Designing a minibinder for FlgN

The target is FlgN from Nitrospina sp., a member of a family of bacterial flagellar export chaperones.

Target sequence: MNLKNPKQLILNNLEEEKSCFKELMAKLKEQKTAIASQDQERVLQIIEEKSALIEKFKKLEEEVETQLQLLSPKDMEGLAQDGGMLKESLESLLETIIRMEEECEEQIGSKMRDVEKRILGLQEGKKIGEGYGRYPKIRPLISKTI

The starting binder has 88 residues and two helices: MLTALLKRFAIRLGRPNRRNKRDYRFIVEVLNAENGDDEDSIETLLNLYEEFKKEVKKEAAEEAEEEEELEEEEEEEEEEEEEEEEEE

Predicted structure:
């Protein structure tokens, strides 16, 4: 039982951060599938679950920062040896999560562009109806190159 | 150091999820409101879109301000690391 050792508390929190990142990756895979299948309620639920995981990670990281300020130089050296592979794992997972989130942004962005086109089309159809009844539209001459 | 990079990534990691929440909620609102071609239905959709654009602009300004603060912290940390290396 090493609950009072600052170095061990830091290492425990970093392991929990790694678990958070693995859960985030699983949620991102589920989100990609839910967006593609148009499961609206599931997509919104996953986004909320991801928000909670991100907040948990932020709190764990704040605790690590606090405990780092309490370490002796000897414990800091031991932490660098014991935590180096864990740090590399976290950085690799984070890069993967960022890429997966960018993919989800593009999925939603594609749907957003479709929605915007439909709204603009409705607005344009309203203008055409008004033109037929009262103000015929005159197309401008295209006289510029490029 | 081990955690400075992760802290900055944690802050930036939340932005895509927040934008996705905003955008997807708007998509759902539009799809749920899109049952009529009459003038009132079109006006409702146009109003939803204007409110959404205001929200996007507000959030973009907040993210830009947050990014400036993060860049200042990054510059301060780089200066501190250089000073520590020189004090060897």
């Amino acid at each position: 039982m090493n609950l009072k050792n600052p170095k061990q508390l830091i290492l425990n929190n970093l392991e929990e951060e790694k678990s958070c990142f693995k859960e985030l990756m699983a949620k991102l895979k589920e989100q990609k599938t839910a967006i593609a299948s148009q499961d609206q309620e599931r997509v919104l639920q996953i986004i909320e679950e991801k928000s909670a995981l991100i907040e948990k990670f932020k709190k764990l990281e704040e605790e690590v920062e606090t405990q780092l300020q309490l370490l002796s130089p000897k414990d800091m050296e031991g932490l660098a040896q014991d935590g180096g592979m864990l740090k590399e794992s976290l950085e690799s997972l984070l890069e993967t999560i960022i890429r997966m989130e960018e993919e989800c942004e593009e999925q939603i962005g594609s749907k957003m562009r479709d929605v915007e086109k439909r709204i603009l089309g409705l607005q344009e159809g309203k203008k055409i109806g008004e033109g037929y009844g009262r103000y015929p539209k005159i197309r401008p001459l295209i006289s510029k190159t490029i | 150091m081990l955690t400075a990079l992760l802290k900055r990534f944690a802050i930036r990691l939340g932005r895509p999820n927040r934008r996705n929440k905003r955008d997807y909620r708007f998509i759902v609102e539009v799809l749920n409101a899109e049952n009529g071609d009459d003038e009132d239905s079109i006006e409702t959709l146009l109003n939803l879109y204007e409110e959404f654009k205001k929200e996007v602009k507000k959030e973009a300004a907040e993210e830009a301000e947050e990014e400036e603060e993060l860049e200042e912290e990054e510059e301060e940390e780089e200066e501190e690391e250089e000073e520590e290396e020189e004090e060897e």

The site is a long helical surface on the target, where hydrophobic residues such as Ile47, Leu94, Ile108 and Met112 lie among charged ones such as Glu48, Lys50 and Glu101. The binder's first helix supplies most of the contacts. All structures and binding changes here are computed, and none is measured in the lab. Each mutant is compared with the template, meaning the best design so far.

We begin with L46Q in the binder's second helix, where Leu46 packs against target Gln123. The substitution makes predicted binding stronger, and this mutant becomes the template. Gln46 keeps the contact, and an amide may suit this polar neighbor better than a hydrocarbon does. Contacts also shift along the first helix, with binder Leu13 reaching target Leu24, so the cause may not be local.

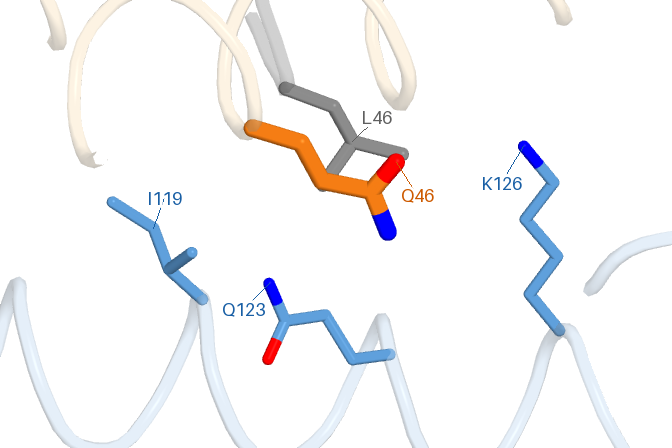
L46Q, with the old side chain in gray, the new one in orange, and target Ile119, Gln123 and Lys126 in blue. Each close-up shows one of several predicted models, with close polar atoms joined by dashes; some don't hold up in repeat predictions, and the text doesn't count them.

Next is R12E/N20Q. Binder Arg12 rests on target Leu94 and Ile98 and forms a salt bridge with Glu95, while binder Asn20 hydrogen-bonds to target Glu101 and touches Ile108. The likely effect of the pair is that binding gets stronger, so both substitutions join L46Q in the template. Glu12 only grazes the target. Gln20 hydrogen-bonds to target Gln31, Lys50 and Glu101, including the backbone of Glu101, and packs against Glu105 and Ile108. Its longer reach is a plausible explanation, but neither substitution is tested alone.

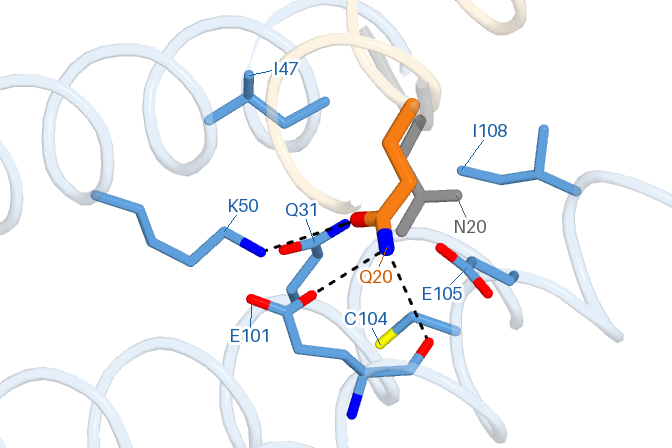
N20Q with target Gln31, Lys50, Glu101, Glu105 and Ile108.

G14Q adds a side chain where binder Gly14 just brushes target Ile54. Here the substitution keeps predicted binding steady, and it is not retained. Gln14 does pack against Ile54, so an added contact need not bring a gain.

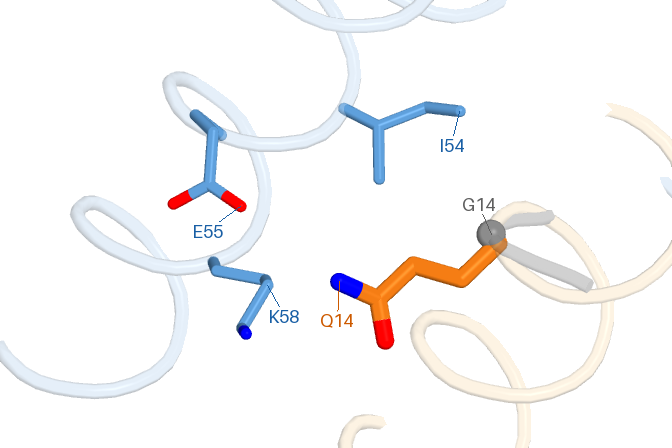
G14Q with target Ile54, Glu55 and Lys58.

E85A changes binder Glu85, which lies late in the second helix and has no lasting contact with the target. Taken on its own, it appears binding-neutral in the prediction, and the template stands. Ala85 is equally detached, which probably explains the indifference.

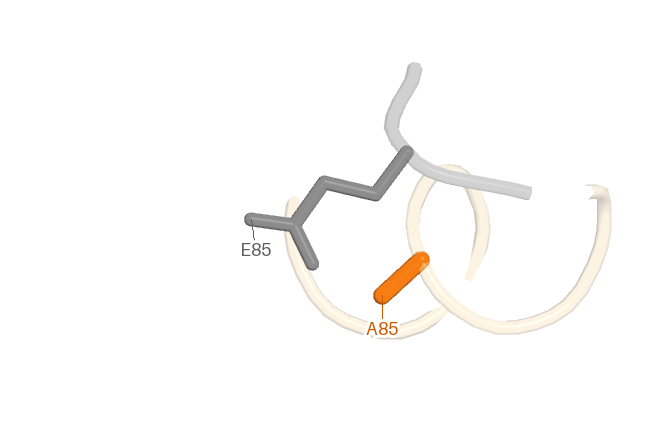
E85A, with the old binder overlaid on the new pose and no target residue near enough to draw.

L70R/E88Q alters Leu70 in the binder's second helix and Glu88 at its end, neither in steady contact with the target. If the pair is introduced, binding is predicted to weaken, so it is discarded. The new residues make no steady contacts either. The start of the first helix shifts, however: binder Leu2 and Thr3 lose target Leu68 and Glu65, and binder Leu5 changes partners. The effect may be indirect, and it cannot be assigned to either substitution.

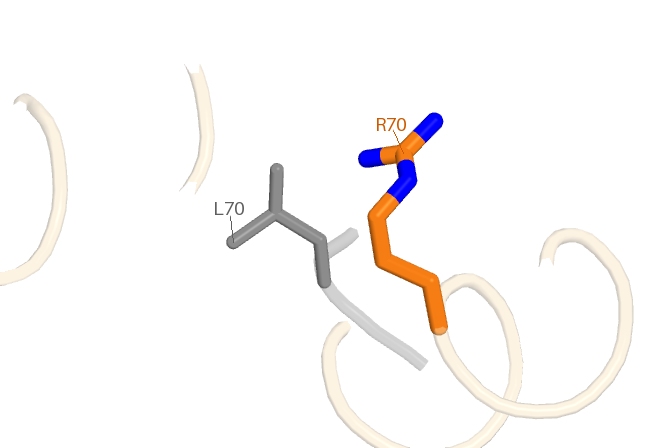
L70R, with no target residue near enough to draw.

N17D/Q20D turns the binder's amides at these positions into acids. Asn17 hydrogen-bonds to target Lys50, Ser51 and the backbone of Ile47, and Gln20 to target Gln31, Lys50 and Glu101. The pair makes predicted binding no different and is not kept. Both aspartates form salt bridges with Lys50, but the hydrogen bonds to Ile47 and Glu101 disappear, and Asp20 sits near the like charges of target Glu101 and Glu105. Gains and losses may cancel.

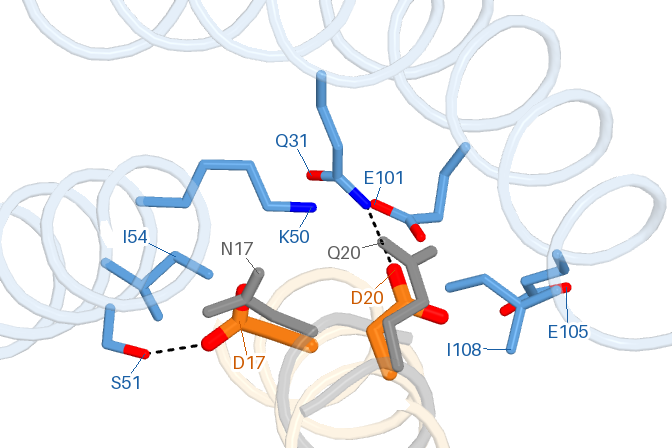
N17D/Q20D with target Gln31, Lys50, Ser51, Glu101 and Glu105.

E34L replaces binder Glu34, which forms a salt bridge with target Arg118. The likely effect is that binding gets neither stronger nor weaker, and the template keeps Glu34. Leu34 packs against Arg118 instead. Arginine offers a hydrocarbon stem as well as a charged tip, which may let it accept either partner.

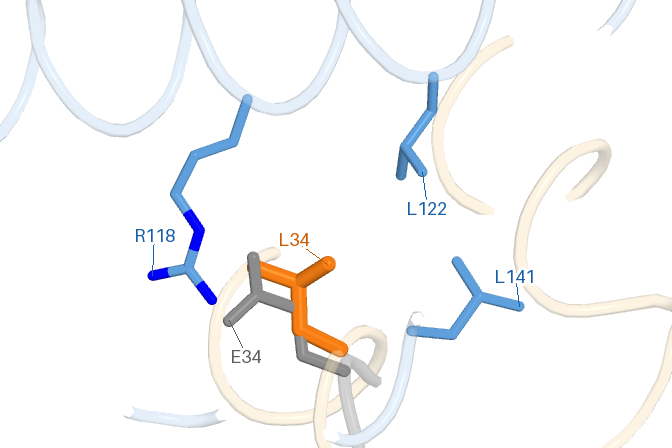
E34L with target Arg118, Leu122 and Leu141.

D23K/E34L combines that substitution with a charge reversal at binder Asp23, which lies against target Met112. Here the pair keeps predicted binding steady and is set aside. Lys23 packs against target Ile108, and Leu34 again meets Arg118. Neither residue at position 23 makes a salt bridge, so the sign of its charge may matter little.

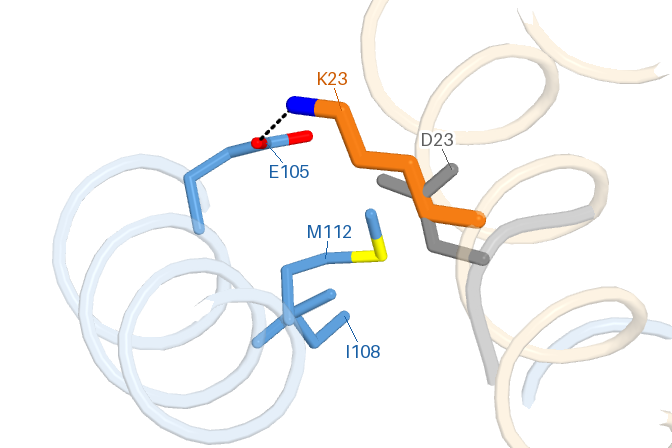
D23K with target Glu105, Ile108 and Met112.

I42V shortens binder Ile42, a second-helix residue that only skims target Lys126. By itself, the substitution is computed to be binding-neutral, and the template is unchanged. Val42 has no steady contact, but there was probably little to lose.

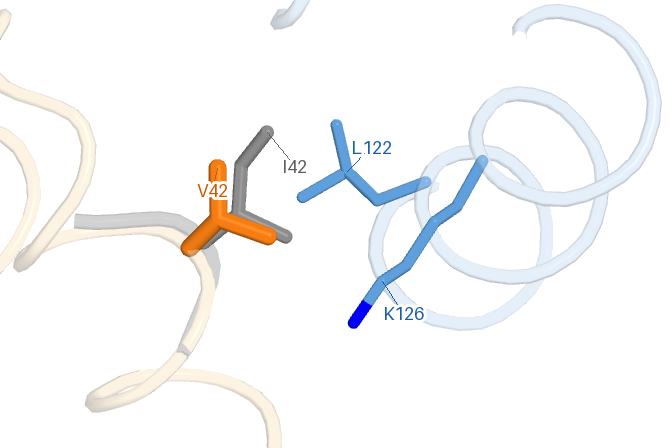
I42V with target Leu122 and Lys126.

E84G removes the side chain of binder Glu84, which makes no regular contact with the target. If it is introduced, binding is expected to stay about the same, so Glu84 remains. Gly84 is also clear of the target. Glycine tends to loosen helices, but so near the chain's end that may be unimportant.

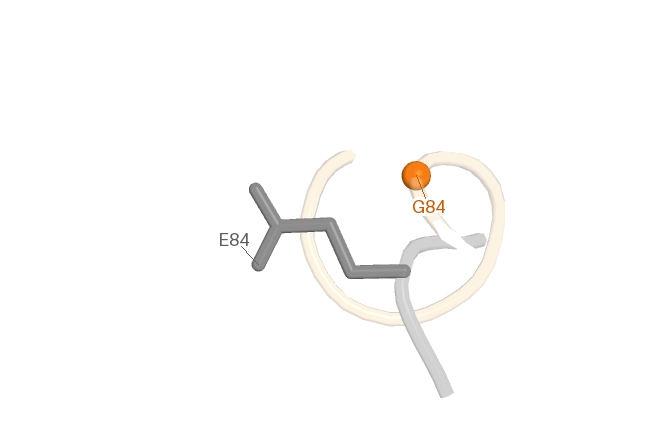
E84G, with no target residue near enough to draw.

K21N acts on binder Lys21, which packs against target Ile47 and forms a salt bridge with Glu48. The substitution makes no difference to predicted binding and is not adopted. Asn21 retains the Ile47 contact without the salt bridge, suggesting that this charge pair is dispensable.

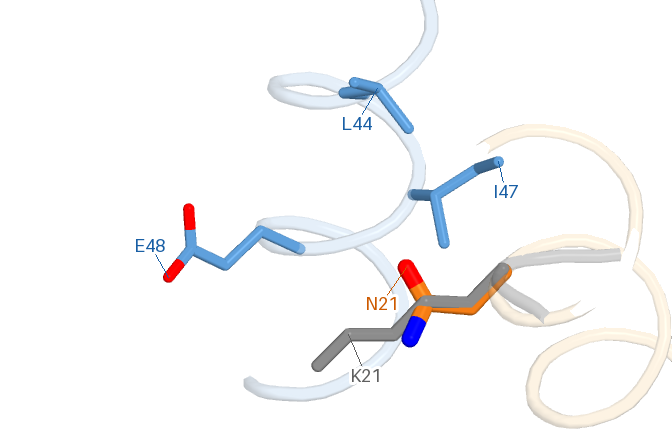
K21N with target Leu44, Ile47 and Glu48.

In Y24M/E85A, the detached binder Glu85 changes along with binder Tyr24, which nestles among target Gln40, Val43, Leu44 and Ile108. The likely effect is that binding gets neither stronger nor weaker, and the template stays. Met24 keeps those partners and adds target Ile47, while Ala85 remains out of contact. A flexible hydrophobic chain seems able to stand in for the ring.

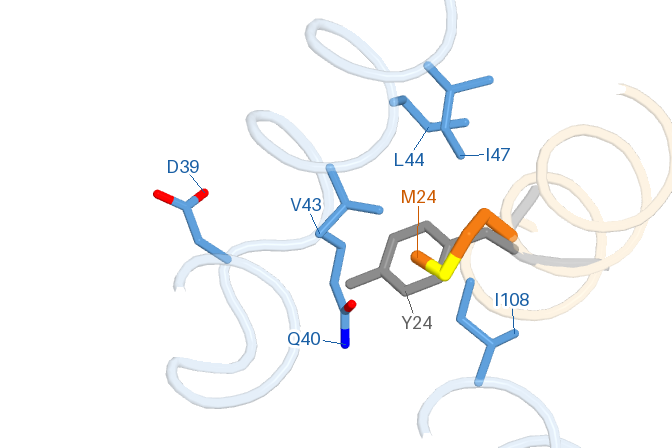
Y24M with target Gln40, Val43, Leu44, Ile47 and Ile108.

L45E puts a charge at binder Leu45, which lightly touches target Ile119 and Leu122. Here the substitution leaves predicted binding level and is not carried forward. Glu45 forms a salt bridge with target Arg118. Such pairs often yield little at an interface edge, where water competes for both charges.

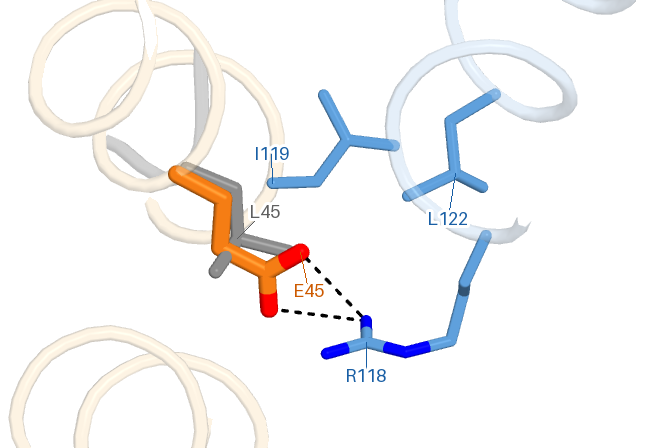
L45E with target Arg118, Ile119 and Leu122.

E12P/R25S makes changes within the binder's first helix. Glu12 grazes target Leu94 and Ile98, and Arg25 forms a salt bridge with target Glu48. Taken together, the substitutions appear to disfavor binding in the prediction, and both are dropped. Pro12 only brushes Ile98, and Ser25 gives up the bridge for a faint contact with target Leu44. Binder Thr3 and Lys7 also lose target Glu65. Proline may distort the helix, since it cannot donate a backbone hydrogen bond, but its effect is not separated from that of Ser25.

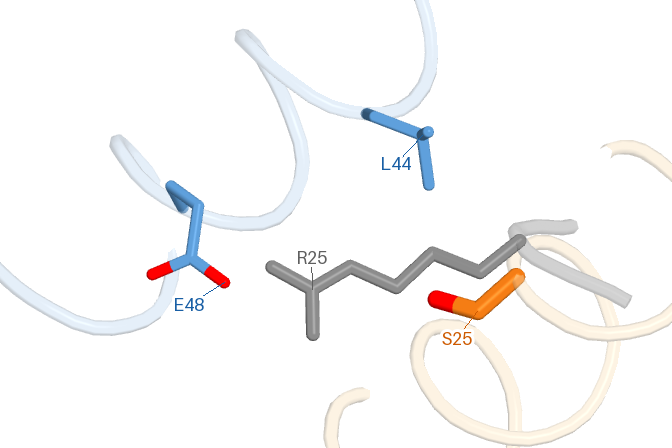
R25S with target Leu44 and Glu48.

G14Q/Y24M revisits binder Gly14, beside target Ile54, and binder Tyr24, among target Gln40, Val43, Leu44 and Ile108. If both are introduced, predicted binding stays about the same, and neither is retained. Gln14 packs against target Ile54 and Lys58, and Met24 again adds Ile47. The bridge from binder Arg25 to target Glu48 lapses here without a net penalty, suggesting that it is not essential.

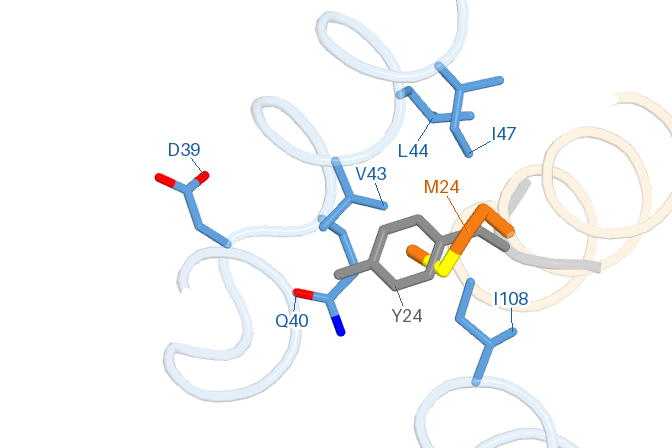
Y24M with target Gln40, Val43, Leu44, Ile47 and Ile108.

L45Y enlarges binder Leu45, at the fringe of target Ile119 and Leu122. It makes predicted binding no different, so leucine stays. Tyr45 packs against both residues. With leucine, glutamate and tyrosine faring alike, this position seems to contribute little.

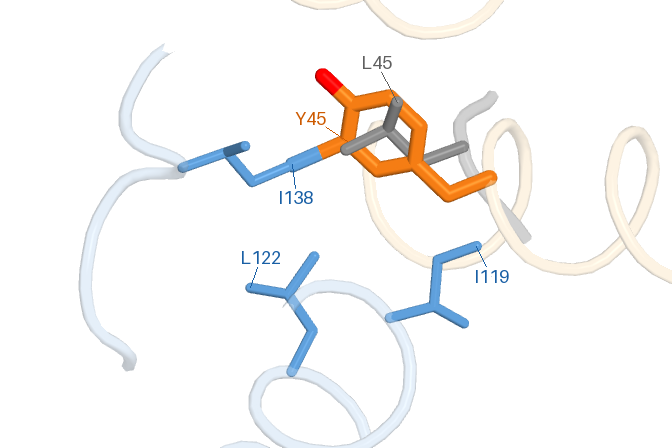
L45Y with target Ile119, Leu122 and Ile138.

F26L/E73V changes binder Phe26, which rests on target Met112 and Val115, and binder Glu73, which lies near the like charge of target Glu65. The likely effect is no real change in binding, and the template holds. Leu26 keeps both hydrophobic partners, so a ring may be unnecessary. Val73 removes the charge and makes no steady contact, with no evident net benefit.

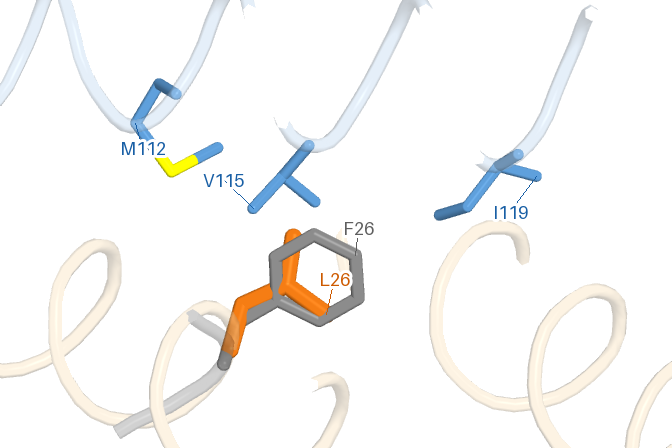
F26L with target Met112, Val115 and Ile119.

K21R exchanges one positive side chain for another at binder Lys21, next to target Ile47 and Glu48. Here the substitution keeps predicted binding steady and is not adopted. Arg21 preserves both the packing and the salt bridge, as expected of a conservative change.

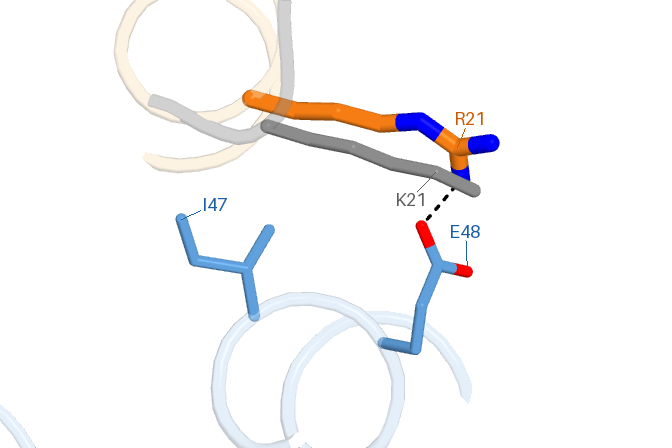
K21R with target Ile47 and Glu48.

The best design overall is R12E/N20Q/L46Q, which has a confidently modelled interface and is predicted to bind more strongly than the starting binder.

Final sequence: MLTALLKRFAIELGRPNRRQKRDYRFIVEVLNAENGDDEDSIETLQNLYEEFKKEVKKEAAEEAEEEEELEEEEEEEEEEEEEEEEEE

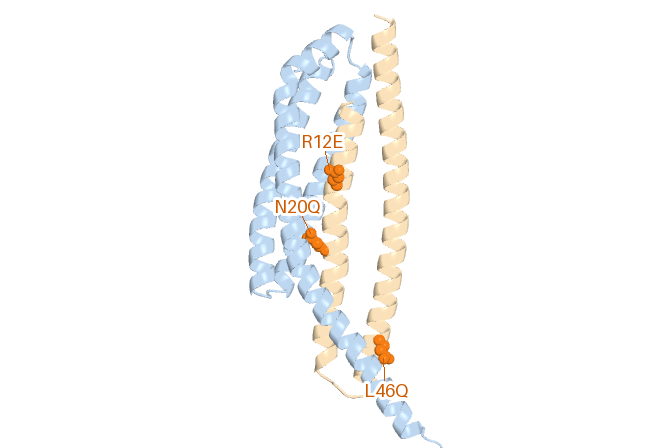
The final complex, with the target in pale blue, the binder in pale orange, and the side chains that differ from the start as orange spheres.

For this target, the predictions favor a long first helix with a largely hydrophobic contact face. Binder Leu6, Phe9 and Leu13 cover a surface that includes target Leu14, Phe21, Phe57 and Leu94, although these binder positions are never varied. Further along, binder Tyr24 meets target Val43, Leu44 and Ile108, and binder Phe26 and Ile27 meet target Met112 and Val115. Hydrophobic packing seems sufficient at positions 24 and 26, where methionine and leucine are tolerated.

Between these patches, the predictions favor side chains that hydrogen-bond around target Lys50 and Glu101. Binder Asn17 and Gln20 do this, with Gln20 arriving alongside Glu12, and a pair of aspartates fares about as well. On the second helix, glutamine is favored over leucine at position 46, facing target Gln123. Extra packing or salt bridges at binder positions 14 and 45 bring no predicted gain.

The combinations to avoid are E12P/R25S, which puts proline inside the contact helix, and L70R/E88Q, which lies away from the interface. Both are predicted to weaken binding and both cost binder Thr3 its contact with target Glu65, a hint that the seating of the first helix's opening turns is worth preserving.